Side-chain substitutions in a minibinder against glycine cleavage system H protein

The target was glycine cleavage system H protein from Clostridiales Family XVII. Incertae Sedis: MATVSECNIPEDRYYWIDKHVWARRLAGDEIEVGITDPAQALAGKILVCRIKKVGRELKRGASAATLESGKWVGGVSTPVAGVISQINEAAENDPESLNRDPYGTWLFRLHASSPDEDLALLVTGADAVSLYQQKILQDGISCHHS

The starting design was a helical minibinder of 70 residues: NNSAEDQRRYEELRREMYRVGRRYARNGMDDDEAEREAKRENRRLYREMMEVASPEERRELRREGEMQMG

Backbone model:
């Protein structure tokens, strides 16, 4: 596990670093999406998580979910185009799980329309760790690990 | 420019931006018109905040803007 300023950046995910989202490819054309450790640190304690409905068709970059903290509201951009096939009701019912376990608390899954093309726009592996490290240091992000 | 008046204005705009986002998150999800309106308001507020923000406030606003609506 790679750690930068106490932020965890697993090498087994695809990242859209500027949007602070991760993607993981499941069987077939299904793509699982969540927020990163830097994202939960920037958001602070997450009080509300609302995800768009199953069946919603999204272009790459469209908002799929909204997160609310005590003084901030932000969106979660889908890194791949597709149709929402599943939502994680556990994340909606316990939003602080995003702070505790961002990589285990997926938000939504999509049946991706062009998974290979869209994943090629993301970074993964050691390259993702290096690039995210630069972003974390530039932006002064700390993920609060002891 | 970061006069005392600019600081008060920045804080007022920031509270308004939070209220806009919260209304959308709680009442407007999956409503395309509500989302477009919230994005329009968010962009207007962001521009006005940048006009009065200190250098540190501008950096913070840019970081948050990557996760903002619109």
């Amino acid at each position: 596990m790679a750690t930068v300023s106490e932020c965890n950046i697993p090498e087994d995910r695809y990242y859209w670093i500027d949007k602070h989202v991760w993607a993981r490819r499941l069987a077939g054309d299904e793509i699982e999406v969540g927020i990163t450790d830097p994202a939960q640190a920037l958001a602070g304690k997450i009080l509300v998580c609302r995800i768009k409905k199953v069946g919603r068709e999204l272009k790459r970059g469209a908002s799929a979910a909204t997160l609310e903290s005590g003084k901030w509201v932000g969106g979660v951009s889908t890194p791949v185009a597709g149709v929402i096939s599943q939502i994680n009701e556990a994340a909606e019912n316990d939003p602080e799980s995003l702070n505790r376990d961002p990589y285990g608390t997926w938000l939504f899954r999509l049946h991706a329309s062009s998974p290979d093309e869209d994943l090629a726009l993301l970074v993964t592996g050691a390259d993702a760790v290096s690039l995210y490290q630069q972003k974390i240091l530039q932006d002064g992000i700390s993920c609060h690990h002891s | 420019n970061n006069s005392a008046e600019d600081q008060r204005r920045y804080e007022e705009l920031r509270r308004e931006m939070y209220r806009v986002g919260r209304r959308y998150a709680r009442n407007g999800m999956d409503d395309d018109e509500a989302e477009r309106e919230a994005k329009r308001e968010n962009r207007r507020l962001y521009r006005e905040m940048m006009e009065v923000a200190s250098p540190e406030e501008r950096r913070e606003l840019r970081r948050e803007g990557e996760m903002q609506m619109g």

The site ran from the target's basic Arg50, Lys52, Lys53 and Arg56, across strands bearing Val48, Thr66, Glu68 and Trp72, to the helical residues Ala39, Leu42 and Asp139. No binder was made or assayed, so all structures and binding effects are predictions. Below, every substitution is in the binder, and three-letter names denote target residues unless marked otherwise.

Round 1 changed arginine 26 to aspartate and glutamate 35 to proline, removing salt bridges to Glu68 and Lys52. So edited, the binder was predicted to bind far less strongly. No reliable complex emerged. Aspartate may have repelled Glu68, and proline may have distorted the binder's second helix.

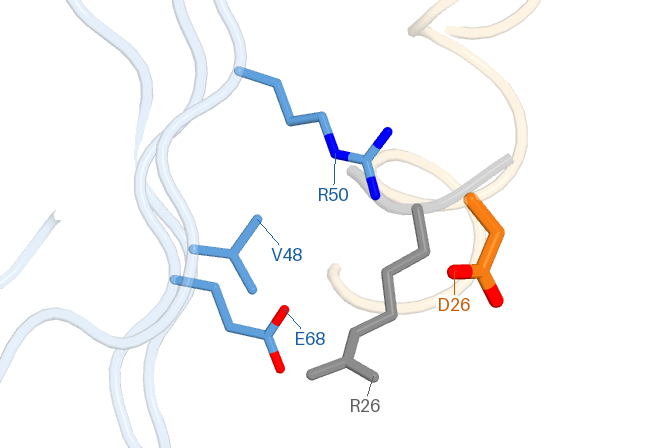
Arginine 26 (gray) to aspartate (orange), laid onto the earlier pose, with target Val48, Arg50 and Glu68 in blue. Throughout, dashed lines are the polar contacts of just the one model drawn; a bond that most other predictions lack is treated as absent in the text.

Round 2 changed arginine 26 to tyrosine, aspartate 30 to glutamine and methionine 67 to arginine. The first two had paired with Glu68 and Arg56, while the methionine lay against His20, Ala39, Leu42 and Trp72. The modelled interaction was weakened. Tyrosine reached Val48 and Arg50, but both salt bridges vanished, and the new arginine left Ala39 and Leu42, probably too nonpolar a setting for its charge.

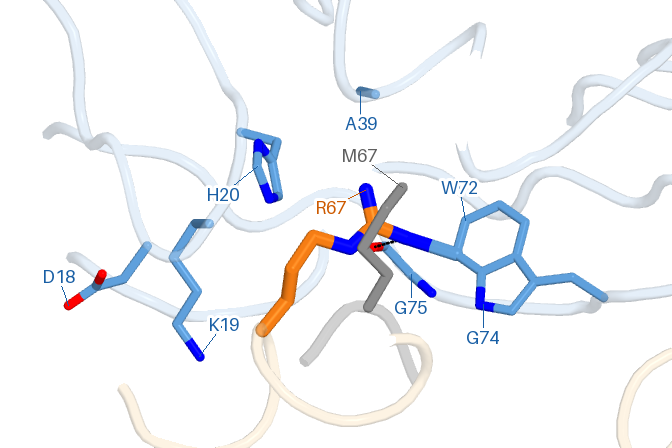
Methionine 67 to arginine near His20, Ala39 and Trp72, with the old binder laid onto the new pose.

Round 3 changed tyrosine 18 to serine and glutamate 66 to tryptophan. The tyrosine had hydrogen-bonded to Glu68 and covered Gly70 through Val73; the glutamate had bonded to His20 and Lys135, close to the acidic Asp18 and Asp139. Predicted binding stayed about level, and the starting design was retained. Both new residues merely grazed the target, so relief of charge repulsion may have offset the lost contacts.

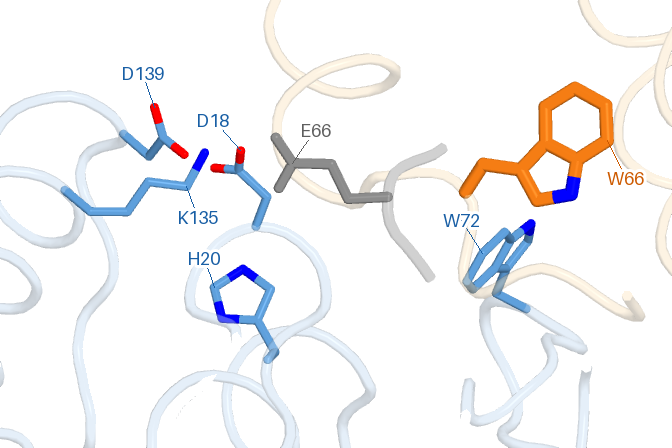
Glutamate 66 to tryptophan near Asp18, His20, Lys135 and Asp139.

Round 4 changed the same tyrosine 18 to lysine and glutamine 68, which had brushed Trp72, to leucine. This binder was expected to bind about as strongly and was not adopted. Lysine touched Trp72 and hydrogen-bonded to the Gly70 backbone, perhaps partly standing in for the ring.

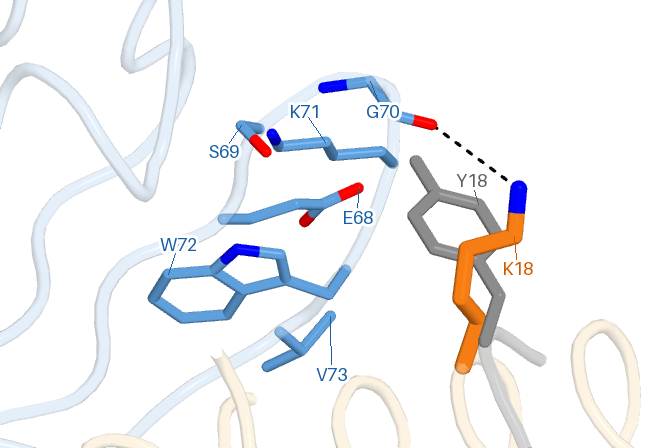
Tyrosine 18 to lysine near Glu68, Gly70 and Trp72.

Round 5 changed methionine 29 to proline and arginine 47 to glutamate. Only the methionine had made steady contact, with Arg50, Ile51, Lys52 and Ala65. The computed interaction was weakened. Proline lost Ile51 and Ala65, probably for lack of reach.

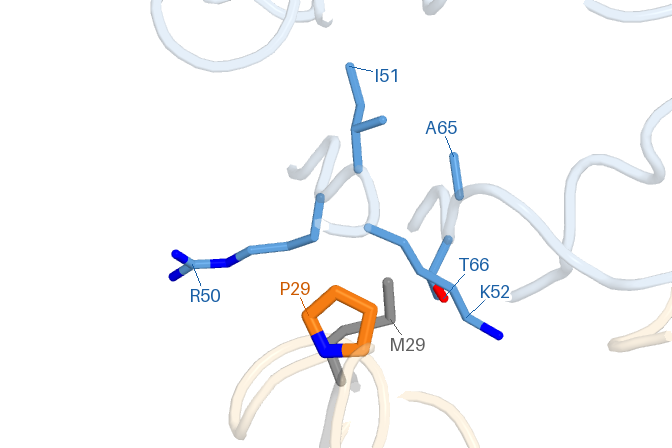
Methionine 29 to proline near Arg50, Ile51 and Ala65.

Round 6 changed tyrosine 18 to tryptophan and aspartate 30 to lysine, replacing partners of Glu68 and Arg56. Predicted binding dropped sharply, and the binder could not be placed with confidence. The basic patch may have repelled lysine, although tryptophan's bulk could also have interfered.

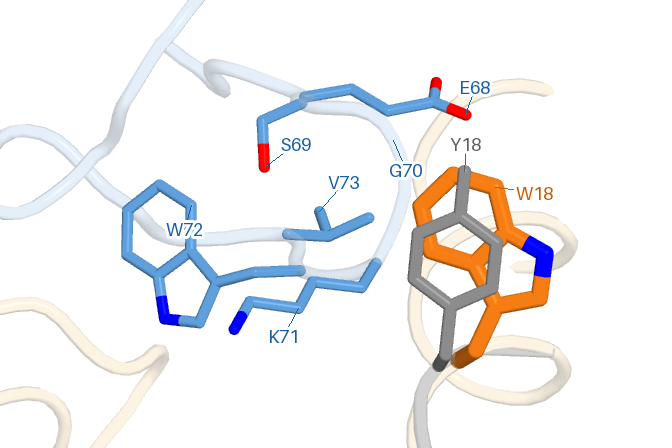
Tyrosine 18 to tryptophan near Glu68, Trp72 and Val73.

Round 7 changed arginine 22 to serine, glutamate 35 to arginine and glutamate 66 to serine, at contacts with Glu68, Lys52 and His20, respectively. The binder was predicted to bind far less strongly. Its position became uncertain, possibly because a positive charge now faced Lys52.

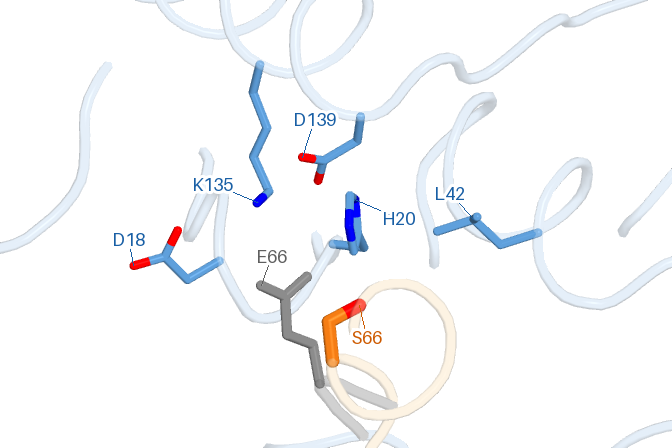
Glutamate 66 to serine near Asp18, His20 and Asp139.

Round 8 changed tyrosine 18 to asparagine, arginine 63 to tyrosine and glutamate 66 to glutamine, where the old residues had touched Glu68, Leu42 and His20, respectively. The modelled interaction was weakened. Positions 63 and 66 kept their hydrogen bonds, while asparagine made little contact. Serine had been equally detached in round 3, so the contacts offered no clear explanation.

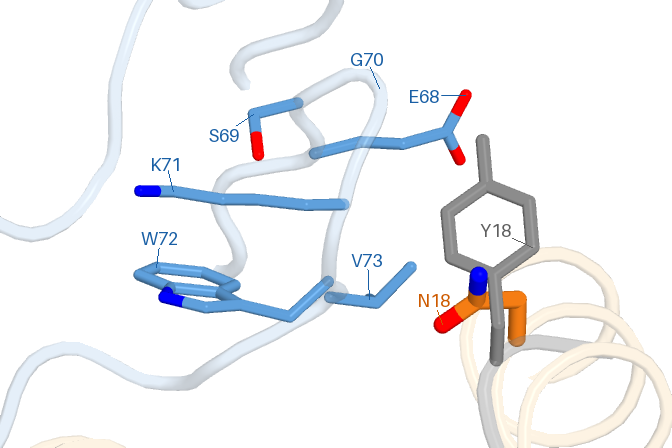
Tyrosine 18 to asparagine near Glu68, Lys71 and Trp72.

Round 9 changed alanine 25 to methionine, glutamate 35 to lysine and glutamate 66 to glutamine, altering contacts with Thr66, Lys52 and His20. Computed binding dropped steeply, leaving no dependable pose. Every variant lacking binder Glu35 had behaved this way, suggesting that its salt bridge mattered, though it was never replaced alone.

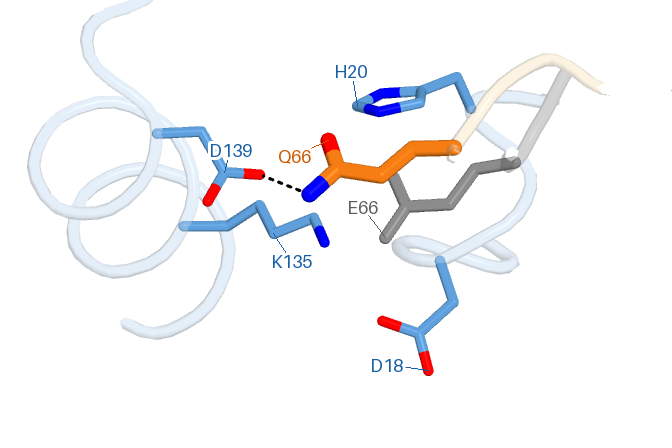
Glutamate 66 to glutamine near His20, Lys135 and Asp139.

Round 10 changed glutamate 66, near Asp18 and Asp139, to alanine, and methionine 67, against Ala39, Leu42 and Trp72, to phenylalanine. The binder was predicted to bind more strongly and became the best design so far. Alanine touched Lys19, while phenylalanine kept the methionine's contacts, including a backbone hydrogen bond to Gly75, and added Gly74. Reduced repulsion, fuller nonpolar packing or both could have been responsible.

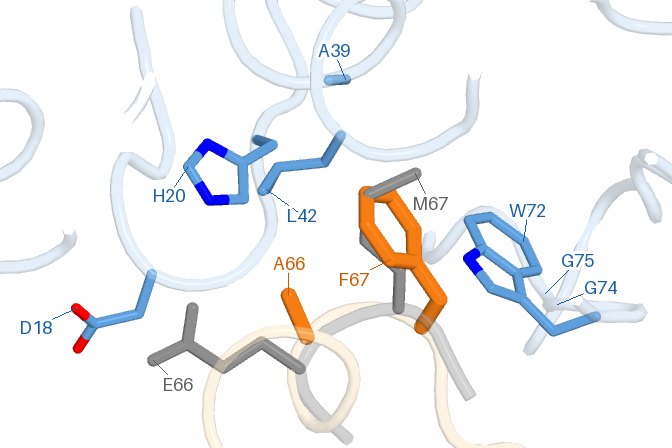
Methionine 67 to phenylalanine and glutamate 66 to alanine near Asp18, Leu42, Trp72 and Gly74.

On that background, round 11 changed glycine 21 to tyrosine, arginine 22 to tryptophan and methionine 29 to threonine, beside Val73, Glu68 and Ile51, respectively. The modelled interaction was greatly weakened. The aromatic residues met Val73 and Glu68, but threonine held no lasting contact, which probably loosened the binder's loop.

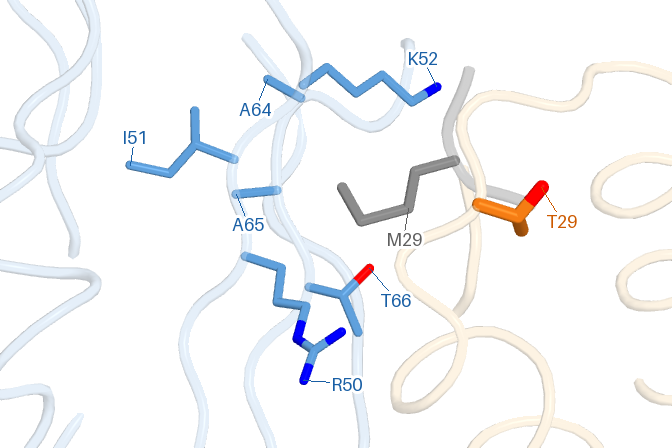
Methionine 29 to threonine near Arg50, Ile51 and Ala65.

Round 12 changed alanine 25 to leucine and aspartate 30 to glutamate. The alanine had touched only Thr66, and the aspartate Lys53 and Arg56. Predicted binding rose, and both substitutions were carried forward. Glutamate preserved the aspartate's contacts, while leucine also reached Val48 and Arg50. The added packing was a plausible cause, though the two effects were not separated.

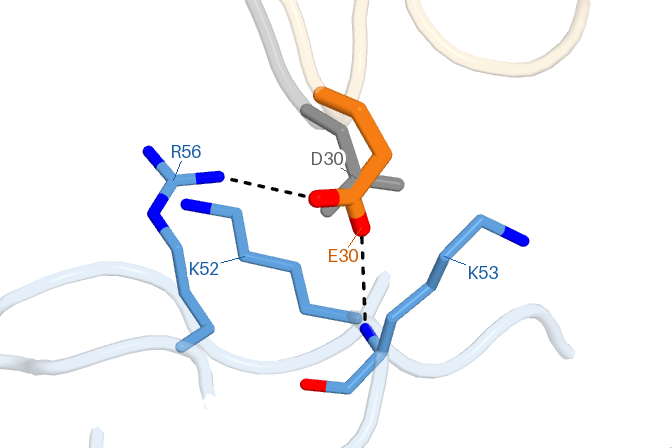
Aspartate 30 to glutamate near Lys52, Lys53 and Arg56.

Round 13 changed methionine 29, on Ile51 and Ala65, to leucine, and phenylalanine 67, on His20 and Leu42, to tryptophan. The binder was expected to bind far less strongly than the best design so far. All those contacts disappeared, although tryptophan gained Ile35 and Leu67. Both replacements were hydrophobic, suggesting that shape also mattered.

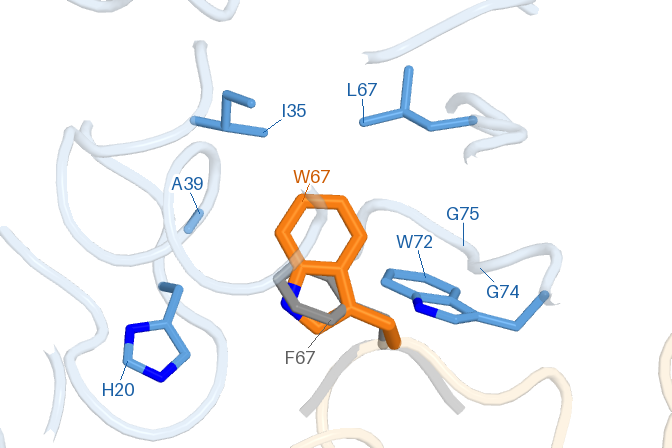
Phenylalanine 67 to tryptophan near His20, Ile35, Leu67 and Trp72.

Round 14 changed leucine 25 to methionine, glutamate 30 to phenylalanine and glycine 70 to serine. The leucine had rested on Val48, Arg50 and Thr66, the glutamate had paired with Arg56, and the glycine had no regular partner. The computed interaction was weakened. Methionine added Glu68 and Val73, but phenylalanine could form no salt bridge, which likely outweighed that packing.

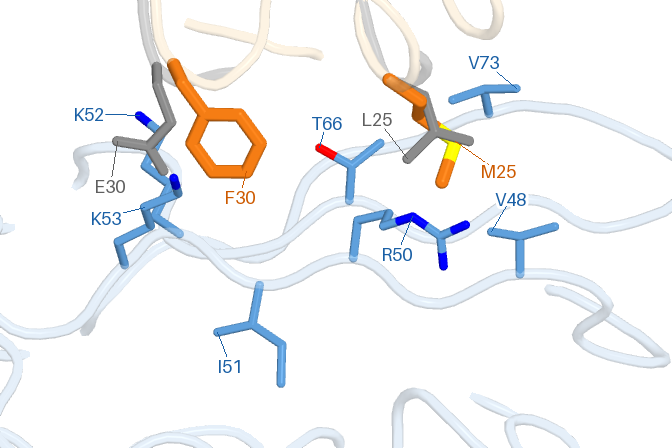
Leucine 25 to methionine and glutamate 30 to phenylalanine near Val48, Lys53 and Thr66.

Round 15 changed leucine 25 to phenylalanine and phenylalanine 67 to glutamate, at the Val48 and Trp72 surfaces. Predicted binding dropped sharply. Position 25 kept its partners, but glutamate disengaged, presumably because burying a charge among nonpolar residues is costly.

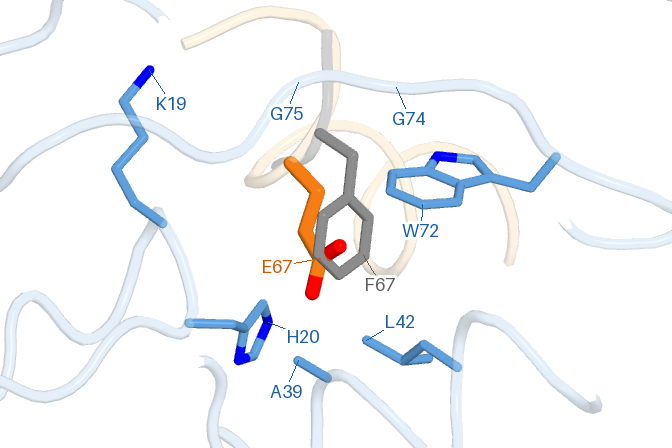
Phenylalanine 67 to glutamate near Ala39, Leu42 and Trp72.

At the same contacts, round 16 changed leucine 25 to methionine and phenylalanine 67 to alanine. The binder was predicted to bind less strongly. Methionine extended to Leu67 and Glu68, but alanine retained only Trp72, apparently too small to fill the ring's place.

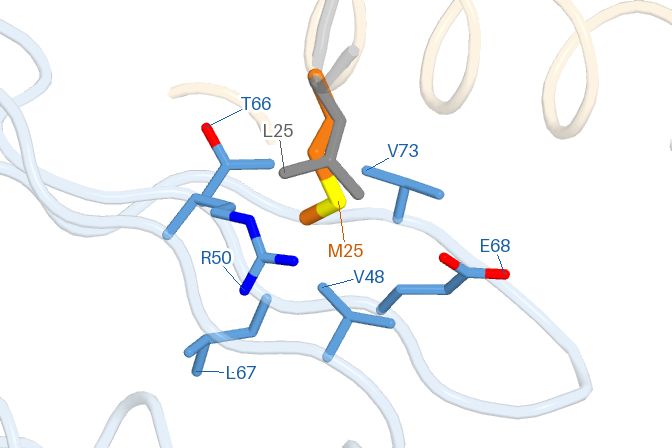
Leucine 25 to methionine near Val48, Thr66, Leu67 and Glu68.

Round 17 changed arginine 14 to glutamine, glutamate 64 to lysine and alanine 66 to glycine. The arginine had skimmed Lys71 and Trp72, the glutamate had leaned on Trp72, and the alanine on Lys19. The modelled interaction was strengthened, and all three were kept. Lysine retained Trp72 and hydrogen-bonded to the Leu42 backbone, while binder Arg59 gained a bond to the Asp139 backbone. Glutamine and glycine made little or no contact. The new bonds may have secured the third helix, but no single substitution could be credited.

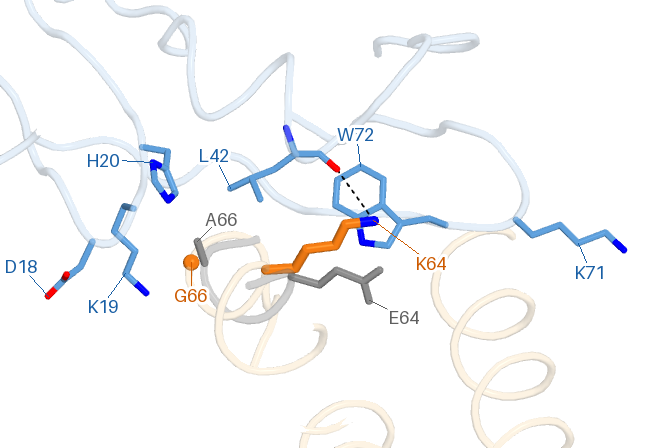
Alanine 66 to glycine and glutamate 64 to lysine near Lys19, Leu42 and Trp72.

Round 18 changed arginine 63, on Leu42 and Asp139, to asparagine, and lysine 64, on Leu42 and Trp72, to glycine. Computed binding dropped far below that of the best design so far. Asparagine kept its partners and glycine bonded to Trp72, but the previous round's new hydrogen bonds disappeared and binder Phe67 left Ala39 and Leu42, suggesting that the helix had shifted.

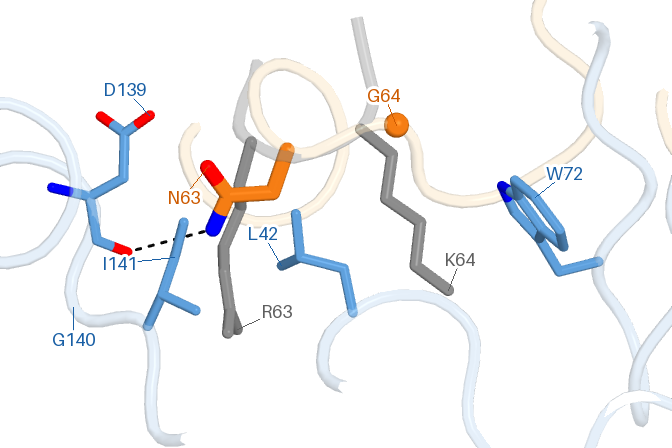
Arginine 63 to asparagine and lysine 64 to glycine near Leu42, Trp72 and Asp139.

Round 19 changed leucine 25 to arginine and methionine 29 to asparagine; both originals had packed against Arg50 and Thr66. The binder was predicted to bind far less strongly. Arginine paired with Glu68 and asparagine hydrogen-bonded to Thr66, but these polar links apparently could not replace the lost packing.

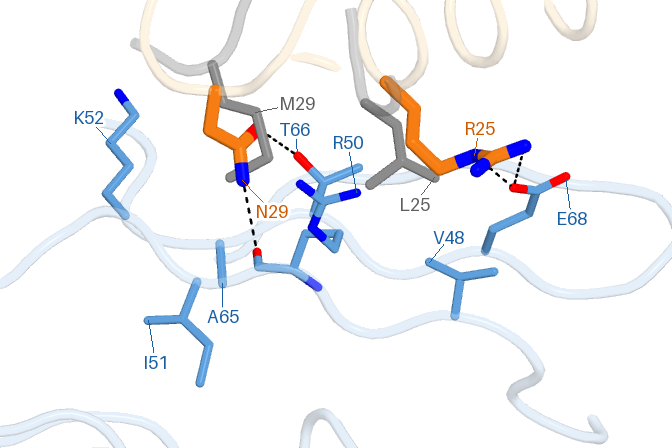
Methionine 29 to asparagine and leucine 25 to arginine near Arg50, Thr66 and Glu68.

The best design overall came from round 17, with a confidently modelled interface and far stronger predicted binding than the start. It carried the new binder residues Gln14, Leu25, Glu30, Lys64, Gly66 and Phe67: NNSAEDQRRYEELQREMYRVGRRYLRNGMEDDEAEREAKRENRRLYREMMEVASPEERRELRRKGGFQMG

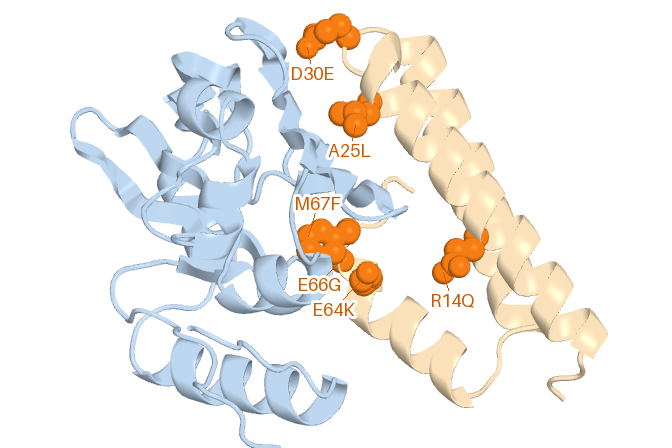
The final complex, with the target pale blue, the binder pale orange and side chains that differ from the start as orange spheres.

Because substitutions always came in groups, the preferences at single positions remained inferences. The predictions favored two nonpolar anchors: binder Leu25 and Met29 across the target's Val48, Arg50, Ile51 and Thr66, and binder Phe67 against the target's Ala39, Leu42 and Trp72. Around these, they favored acids at binder positions 30, 32 and 35 facing Arg56 and Lys52, long hydrogen-bond donors at 63 and 64, and a small neutral residue at 66. Binder Tyr18 made broad contact but appeared replaceable by serine or lysine. The predictions disfavored variants that removed the acid at 30 or 35, replaced binder Met29, or put a charged residue, alanine or tryptophan at 67.